# Side-chain swaps in a minibinder against a Meyerozyma COQ10 protein

The target is the coenzyme Q-binding protein COQ10 START domain-containing protein from Meyerozyma.

Target sequence: MQDAVGGLNLLLYKYTVCHNSTNMTKISTSIIIDAPPSKVKEVFLDFKSYPSWNSFVTSIKGDSQEVGSILNVEITPPGKSKQQFKPKIVENSDTKFAWVGSLGSEYIFKGHHQYEFISVENGTKTKLVQSEDFSGILSSPLLYLVKASTLKGFENSNEDLKKKVESS

Starting binder sequence: SEAEREAFVDEHMNDPPDLYITAEEGRELAEDLKNFGFEPEVIRAVLRVILRKYGGMDLDEWERSQ

This is the structural model for those sequences.
Amino acid sequence: MQDAVGGLNLLLYKYTVCHNSTNMTKISTSIIIDAPPSKVKEVFLDFKSYPSWNSFVTSIKGDSQEVGSILNVEITPPGKSKQQFKPKIVENSDTKFAWVGSLGSEYIFKGHHQYEFISVENGTKTKLVQSEDFSGILSSPLLYLVKASTLKGFENSNEDLKKKVESS
Amino acid sequence: SEAEREAFVDEHMNDPPDLYITAEEGRELAEDLKNFGFEPEVIRAVLRVILRKYGGMDLDEWERSQ
């Protein structure tokens, strides 16, 4: 009896997971920064300064900030070793910055990372939204493994940026 | 355990596209996972599932070809 019921539940679970194939899984964080969006984005784009203030994104290097440019990024998630990847910039406007990185290929695992600089309080403050959309055949299982440390890293980076902007 | 990690990966993958993975693409995936900081046990579980499903080979066969 128990095995038959357990077997059916497992089959229904597998069927649900297979049919719930979405190309999107998302992590999103936000913080209010007491500065206009232009000032926040100016500090955000000063990539050479990151080692001095950002505890999560410990290095960003690149020759260009234009769409299509490849960056060399180093992150140090809380309690983890340094990790390196080379994302491509896909958006850089007054209100948004985004890049895309992959493991293997975009069909296997893709992360679309974005920052939104939302004007609030009549332009005197910024709501920074940092988020990532994960896609590819490994997005669900790998996100399960990294979601907590990634979310904490985003929160730390948001707070570090807030402190840097507000102290300058 | 390894078997539990493999079952978790297999059960939670998105609907697969029409995808075929070569031995070289398996090596590139392994290297990316390592550089991103995944533990060796997780990397092995991922590779075993991906190579079997999309590469037509098991992990031991792939490892011998490296």

All structures and binding outcomes here are predicted, not measured.

## Round 1

Swapping binder phenylalanine 8 to methionine, methionine 13 to isoleucine, aspartate 15 to phenylalanine and isoleucine 21 to leucine lowers predicted binding. The variant has no reliable pose. Losing the Phe8 ring, which rests on target Pro141 and Tyr144, may contribute, but no swap is isolated. The starting design remains the parent, the best design so far.

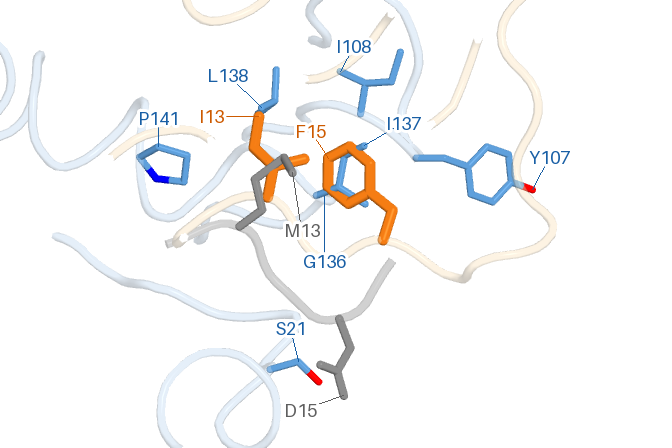
Aspartate 15 to phenylalanine and methionine 13 to isoleucine, overlaid on the parent's pose (old side chains gray, new orange), with target residues including Ile137 and Leu138 in blue. These views use one predicted model apiece and draw its polar contacts as dashes; the text counts only contacts that most of the models share.

## Round 2

The proline 16 to alanine variant is predicted to bind more strongly and becomes the parent. Either loop residue only grazes target Ile137, but the pose shifts: binder His12 now meets target Pro141, and binder Asn14 packs against target Ile137. Removing proline's backbone constraint may let the loop settle differently.

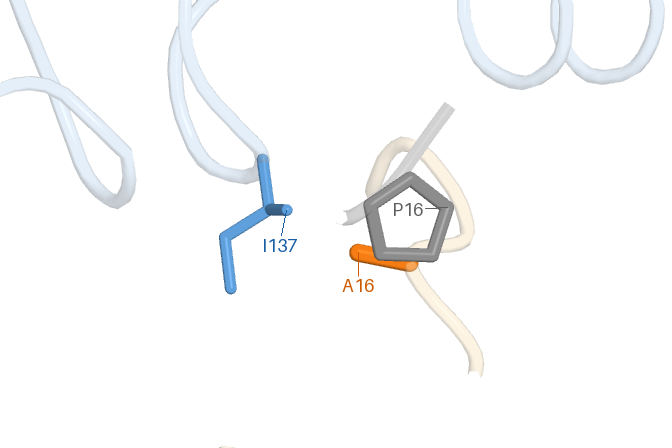
Proline 16 to alanine, beside target Ile137.

## Round 3

For the variant with methionine 13 to glutamate, asparagine 14 to valine, leucine 33 to tryptophan and phenylalanine 38 to methionine, predicted binding strength shrinks sharply. No dependable pose emerges. The parent's Met13 covers target Ile137 and Leu138, while its Asn14 hydrogen-bonds to target Gly136, Ile137 and Ser139. Charge on that nonpolar patch and loss of the amide could both hurt.

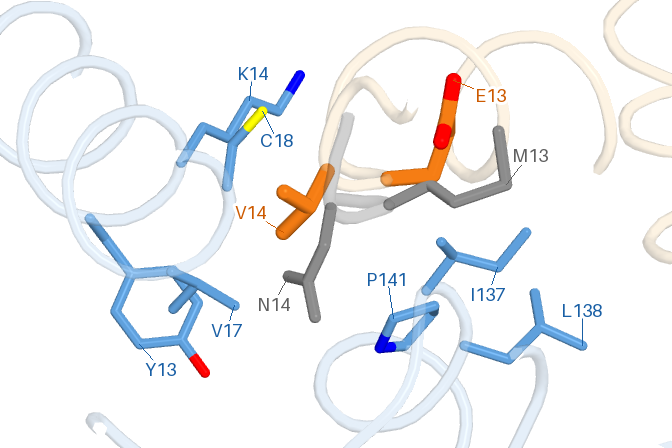
Asparagine 14 to valine and methionine 13 to glutamate, overlaid on the parent's pose near target Ile137 and Leu138.

## Round 4

If you swap valine 9 to leucine, predicted binding stays about level, and the parent is kept. The longer side chain in helix 1 packs against target Pro141, which valine only brushes. Binder Leu19 gains contact with target Tyr107 while binder Val46 loses target Leu138, so the changes may cancel.

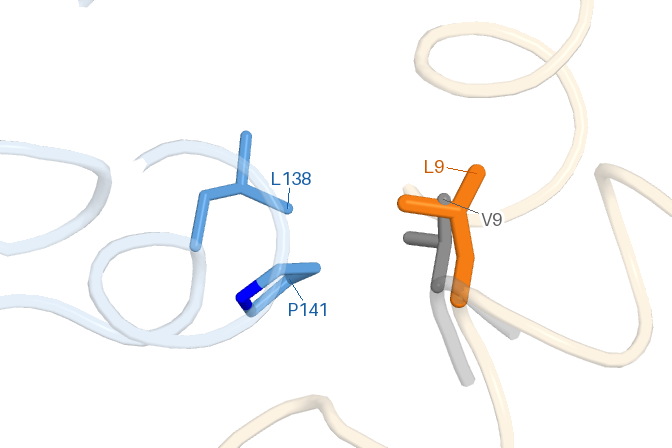
Valine 9 to leucine, with target Leu138 and Pro141.

## Round 5

The aspartate 32 to tryptophan variant is expected to bind far less strongly. In helix 2, the parent's Asp32 lies against target Leu103 and hydrogen-bonds to the backbone of target Gly104. The variant cannot be placed reliably, plausibly because the bulky indole cannot accept that hydrogen bond.

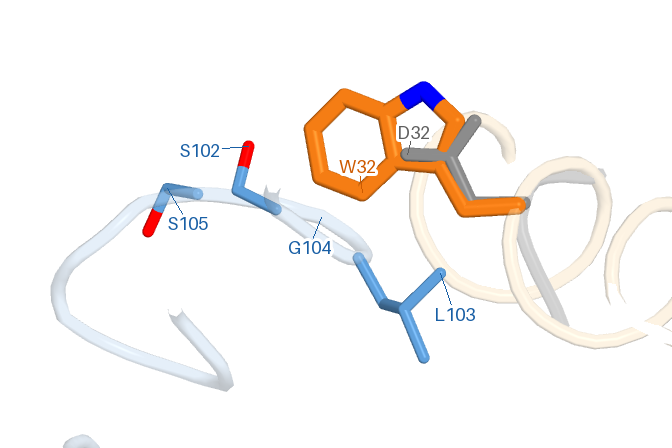
Aspartate 32 to tryptophan, overlaid on the parent's pose near target Leu103 and Gly104.

## Round 6

With glutamate 11 to methionine, histidine 12 to isoleucine, phenylalanine 38 to methionine and valine 42 to methionine, modelled binding strength falls. The new pose is uncertain. Two of the parent's contacting rings disappear, His12 from target Pro141 and Phe38 from target Leu142 and Val146, and either loss might matter.

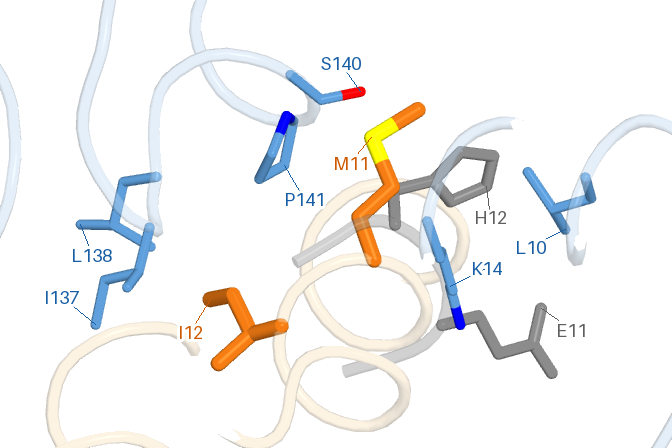
Histidine 12 to isoleucine and glutamate 11 to methionine, overlaid on the parent's pose near target Ser140 and Pro141.

## Round 7

Swapping glutamate 11 to alanine, aspartate 15 to tyrosine and leucine 29 to methionine sends predicted binding down. Binder positions 11 and 15 make no lasting contact before or after. Binder Leu29 spans target Leu103, Gly104 and Ile108, whereas methionine keeps only Ile108, suggesting that branched leucine fills this site better.

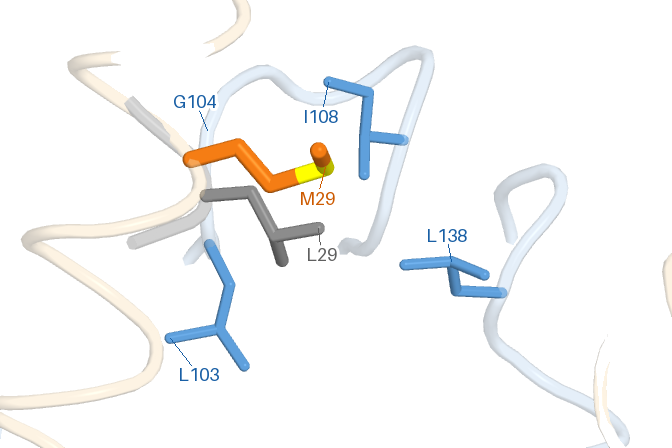
Leucine 29 to methionine, with target Leu103, Gly104, Ile108 and Leu138.

## Round 8

The variant combining glutamate 11 to serine, methionine 13 to leucine, leucine 19 to isoleucine and phenylalanine 38 to tyrosine is predicted to bind less strongly. Binder Tyr38 adds a hydrogen bond to the target's Leu142 backbone and contact with its Leu145, and further contacts form elsewhere. However, binder Leu13 only skims target Ile137 and Leu138, and the lost methionine packing may outweigh those gains.

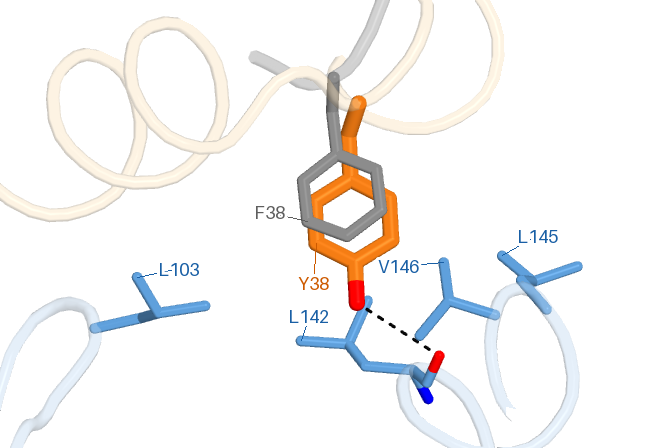
Phenylalanine 38 to tyrosine, with target Leu142, Leu145 and Val146.

## Round 9

For the phenylalanine 36 to tryptophan variant, computed binding strength shrinks. Both rings reach from helix 2 to target Phe85 and Leu103, but tryptophan trades target Gln83 for Phe109. The larger ring appears to fit this site less well.

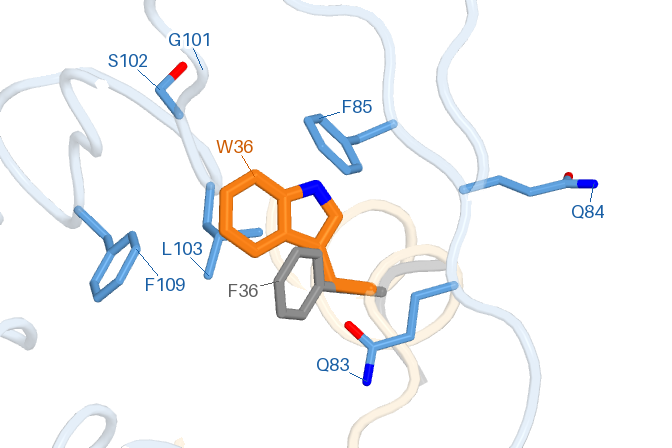
Phenylalanine 36 to tryptophan, with target Gln83, Phe85, Leu103 and Phe109.

## Round 10

If you swap leucine 29 to alanine, leucine 33 to valine and tyrosine 54 to phenylalanine, predicted binding drops steeply. No trustworthy pose results. The parent's Tyr54 contacts target Ile137, and both leucines face target Leu103, though binder Leu33 touches it only lightly. Shortening them probably thins the nonpolar face of helix 2.

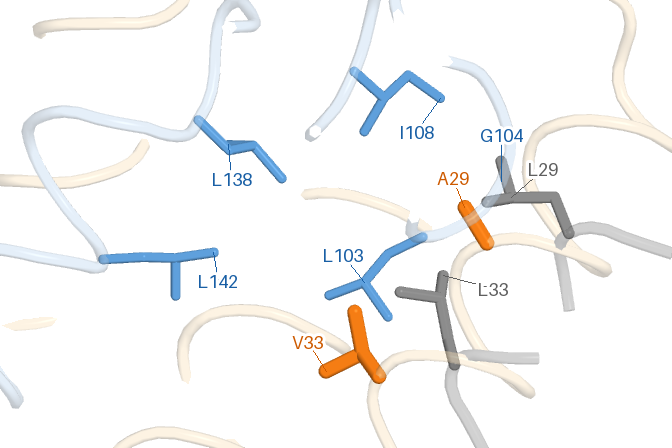
Leucine 29 to alanine and leucine 33 to valine, with target Leu103, Ile108 and Leu142.

## Round 11

The alanine 16 to aspartate variant is expected to bind more strongly and becomes the parent. The residue still only grazes target Ile137, while the pose shifts and binder Asn14 stops packing there. These contacts do not explain the gain.

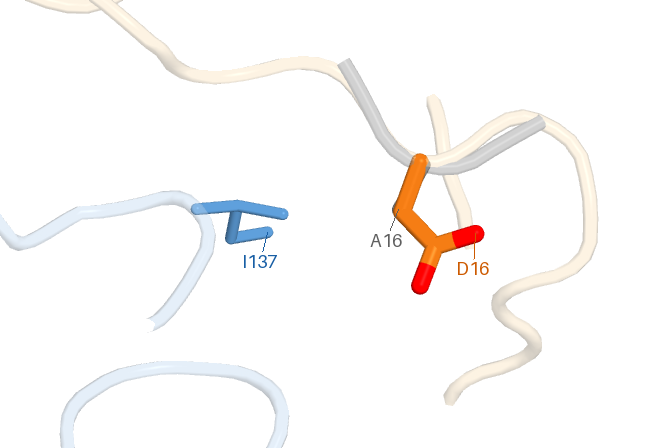
Alanine 16 to aspartate beside target Ile137, with the old binder overlaid on the new pose.

## Round 12

With glutamate 4 to proline, phenylalanine 8 to histidine, glutamate 11 to isoleucine and valine 46 to leucine, predicted binding strength shrinks greatly. The pose is unresolved. Proline may disrupt helix 1, histidine offers target Pro141 and Tyr144 a more polar ring, and leucine could crowd target Leu138. These effects cannot be separated.

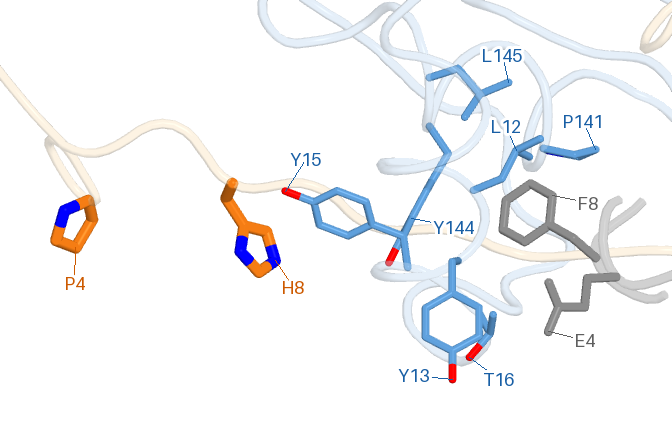
Phenylalanine 8 to histidine and glutamate 4 to proline, overlaid on the parent's pose near target Pro141 and Tyr144.

## Round 13

Swapping histidine 12 to arginine, glutamate 28 to asparagine and valine 42 to phenylalanine raises predicted binding, and all three carry forward. Binder Arg12 keeps the contact with target Pro141, and binder Asn28 brushes target Gly104. In helix 3, binder Phe42 reaches target Leu142 and Leu145, where valine has no lasting contact. This added nonpolar packing is a plausible cause, though not tested alone.

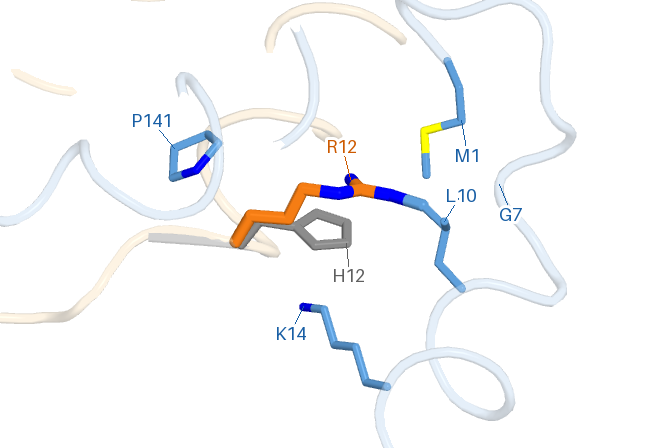
Histidine 12 to arginine near target Pro141, with the old binder overlaid on the new pose.

## Round 14

The variant with aspartate 16 to glutamate, leucine 19 to glycine, phenylalanine 36 to tyrosine and isoleucine 50 to tyrosine is predicted to bind far less strongly. Binder Glu16 and Gly19 hydrogen-bond to target Tyr107, and both new tyrosines extend their contacts. Yet binder Leu19's packing against target Ile137 disappears, as does binder Ile21's against target Ile108. Those losses, or glycine's flexibility, may dominate.

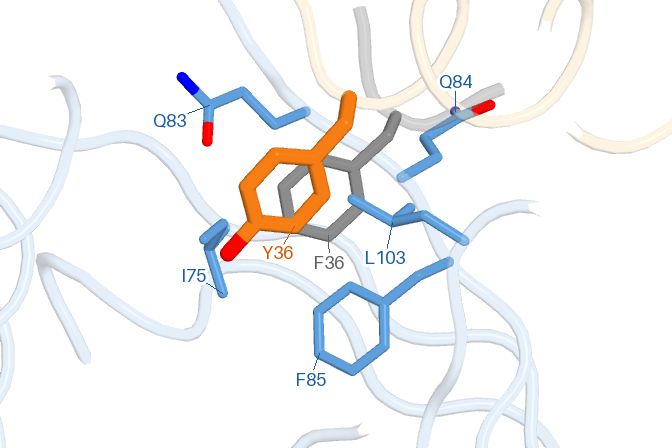
Phenylalanine 36 to tyrosine, with target Ile75, Gln83, Phe85 and Leu103.

## Round 15

With glutamate 25 to aspartate, lysine 34 to serine, phenylalanine 36 to leucine and isoleucine 50 to valine, predicted binding strength grows, giving a new parent. Binder Leu36 gives up target Phe85 but keeps Leu103, and its backbone hydrogen-bonds to target Gln83. Binder Val50 preserves its contacts, Asp25 touches lightly and Ser34 stays clear. Binder Leu19 and Asn28 settle against target Tyr107 and Gly104, respectively, suggesting a closer overall fit.

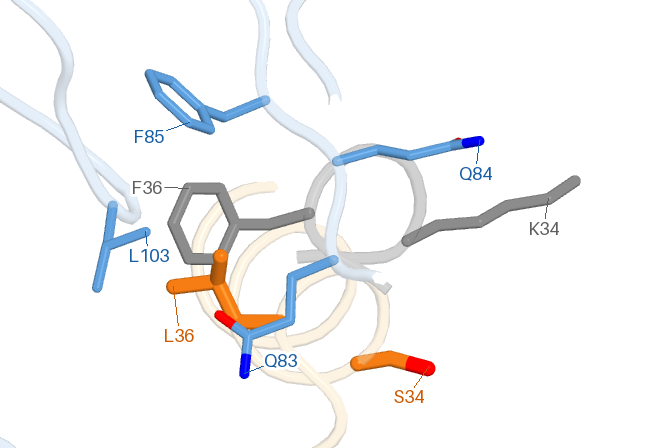
Phenylalanine 36 to leucine and lysine 34 to serine, with target Gln83, Phe85 and Leu103.

## Round 16

If you swap methionine 13 to tyrosine, isoleucine 21 to valine and glutamate 39 to lysine, predicted binding goes down sharply. Binder Val21 adds contact with target Tyr107, and position 39 remains unengaged. Binder Tyr13, however, loses target Leu138, and in the shifted pose binder Phe8 and Arg12 leave target Pro141. Tyrosine may be too bulky here.

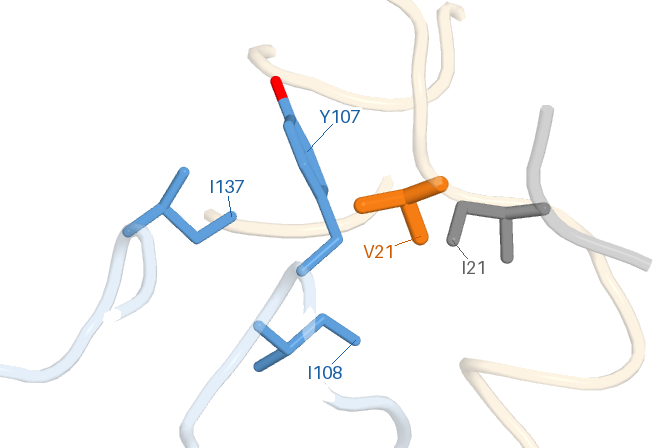
Isoleucine 21 to valine, with target Tyr107, Ile108 and Ile137.

## Round 17

The variant with methionine 13 to isoleucine, isoleucine 21 to valine, valine 46 to threonine and aspartate 60 to glutamate is expected to bind more strongly and becomes the parent. Binder Ile13 covers target Ile137 as well as Leu138. Binder Val21 and Thr46 keep target Ile108 and Leu138, respectively, and position 60 stays unengaged. Ile13 may help, although it also appears in the variant rejected in round 1.

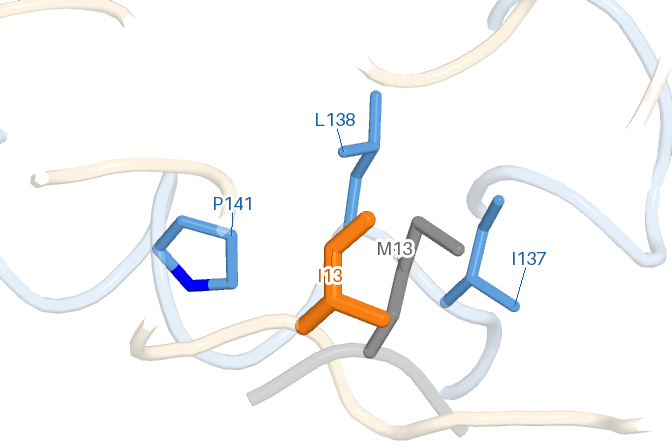
Methionine 13 to isoleucine, with target Ile137, Leu138 and Pro141.

## Final design and target preferences

The best design overall carries the swaps of rounds 11, 13, 15 and 17, with aspartate superseding round 2's alanine. It is predicted to bind far more strongly than the start, through a confidently modelled interface.

Final binder sequence: SEAEREAFVDERINDDPDLYVTAEDGRNLAEDLSNLGFEPEFIRATLRVVLRKYGGMDLEEWERSQ

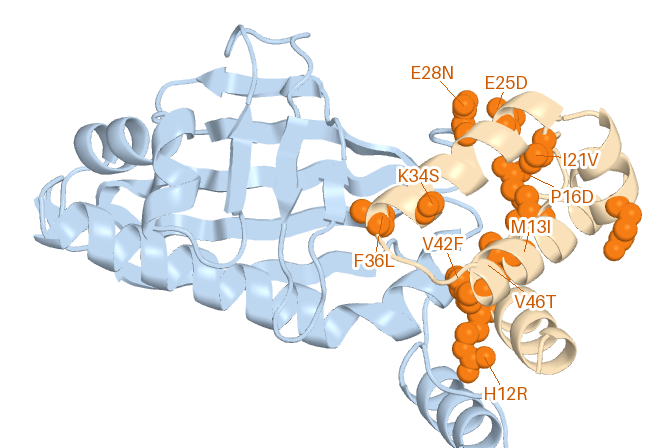
The final complex, with the target pale blue, the binder pale orange and side chains that differ from the start as orange spheres.

The predictions favor a largely nonpolar binder face. Binder Phe8, Phe38 and Phe42, joined by Arg12, cover the target helix from Pro141 to Val146. The binder's aliphatic Ile13, Leu19, Val21 and Val50, with Thr46 and Tyr54, enclose target Tyr107, Ile108, Ile137 and Leu138. Binder Leu29 and Leu36 meet target Leu103. Binder Asp32 and Asn14 supply hydrogen bonds to the target backbone, and at binder position 16 aspartate is favored over alanine, and alanine over proline.

The predictions disfavor tryptophan at binder positions 32 and 36. Less certainly, because the swaps come in groups, they argue against replacing binder Phe8, Leu29 or Phe38, against glutamate or tyrosine at 13, and against glycine at 19.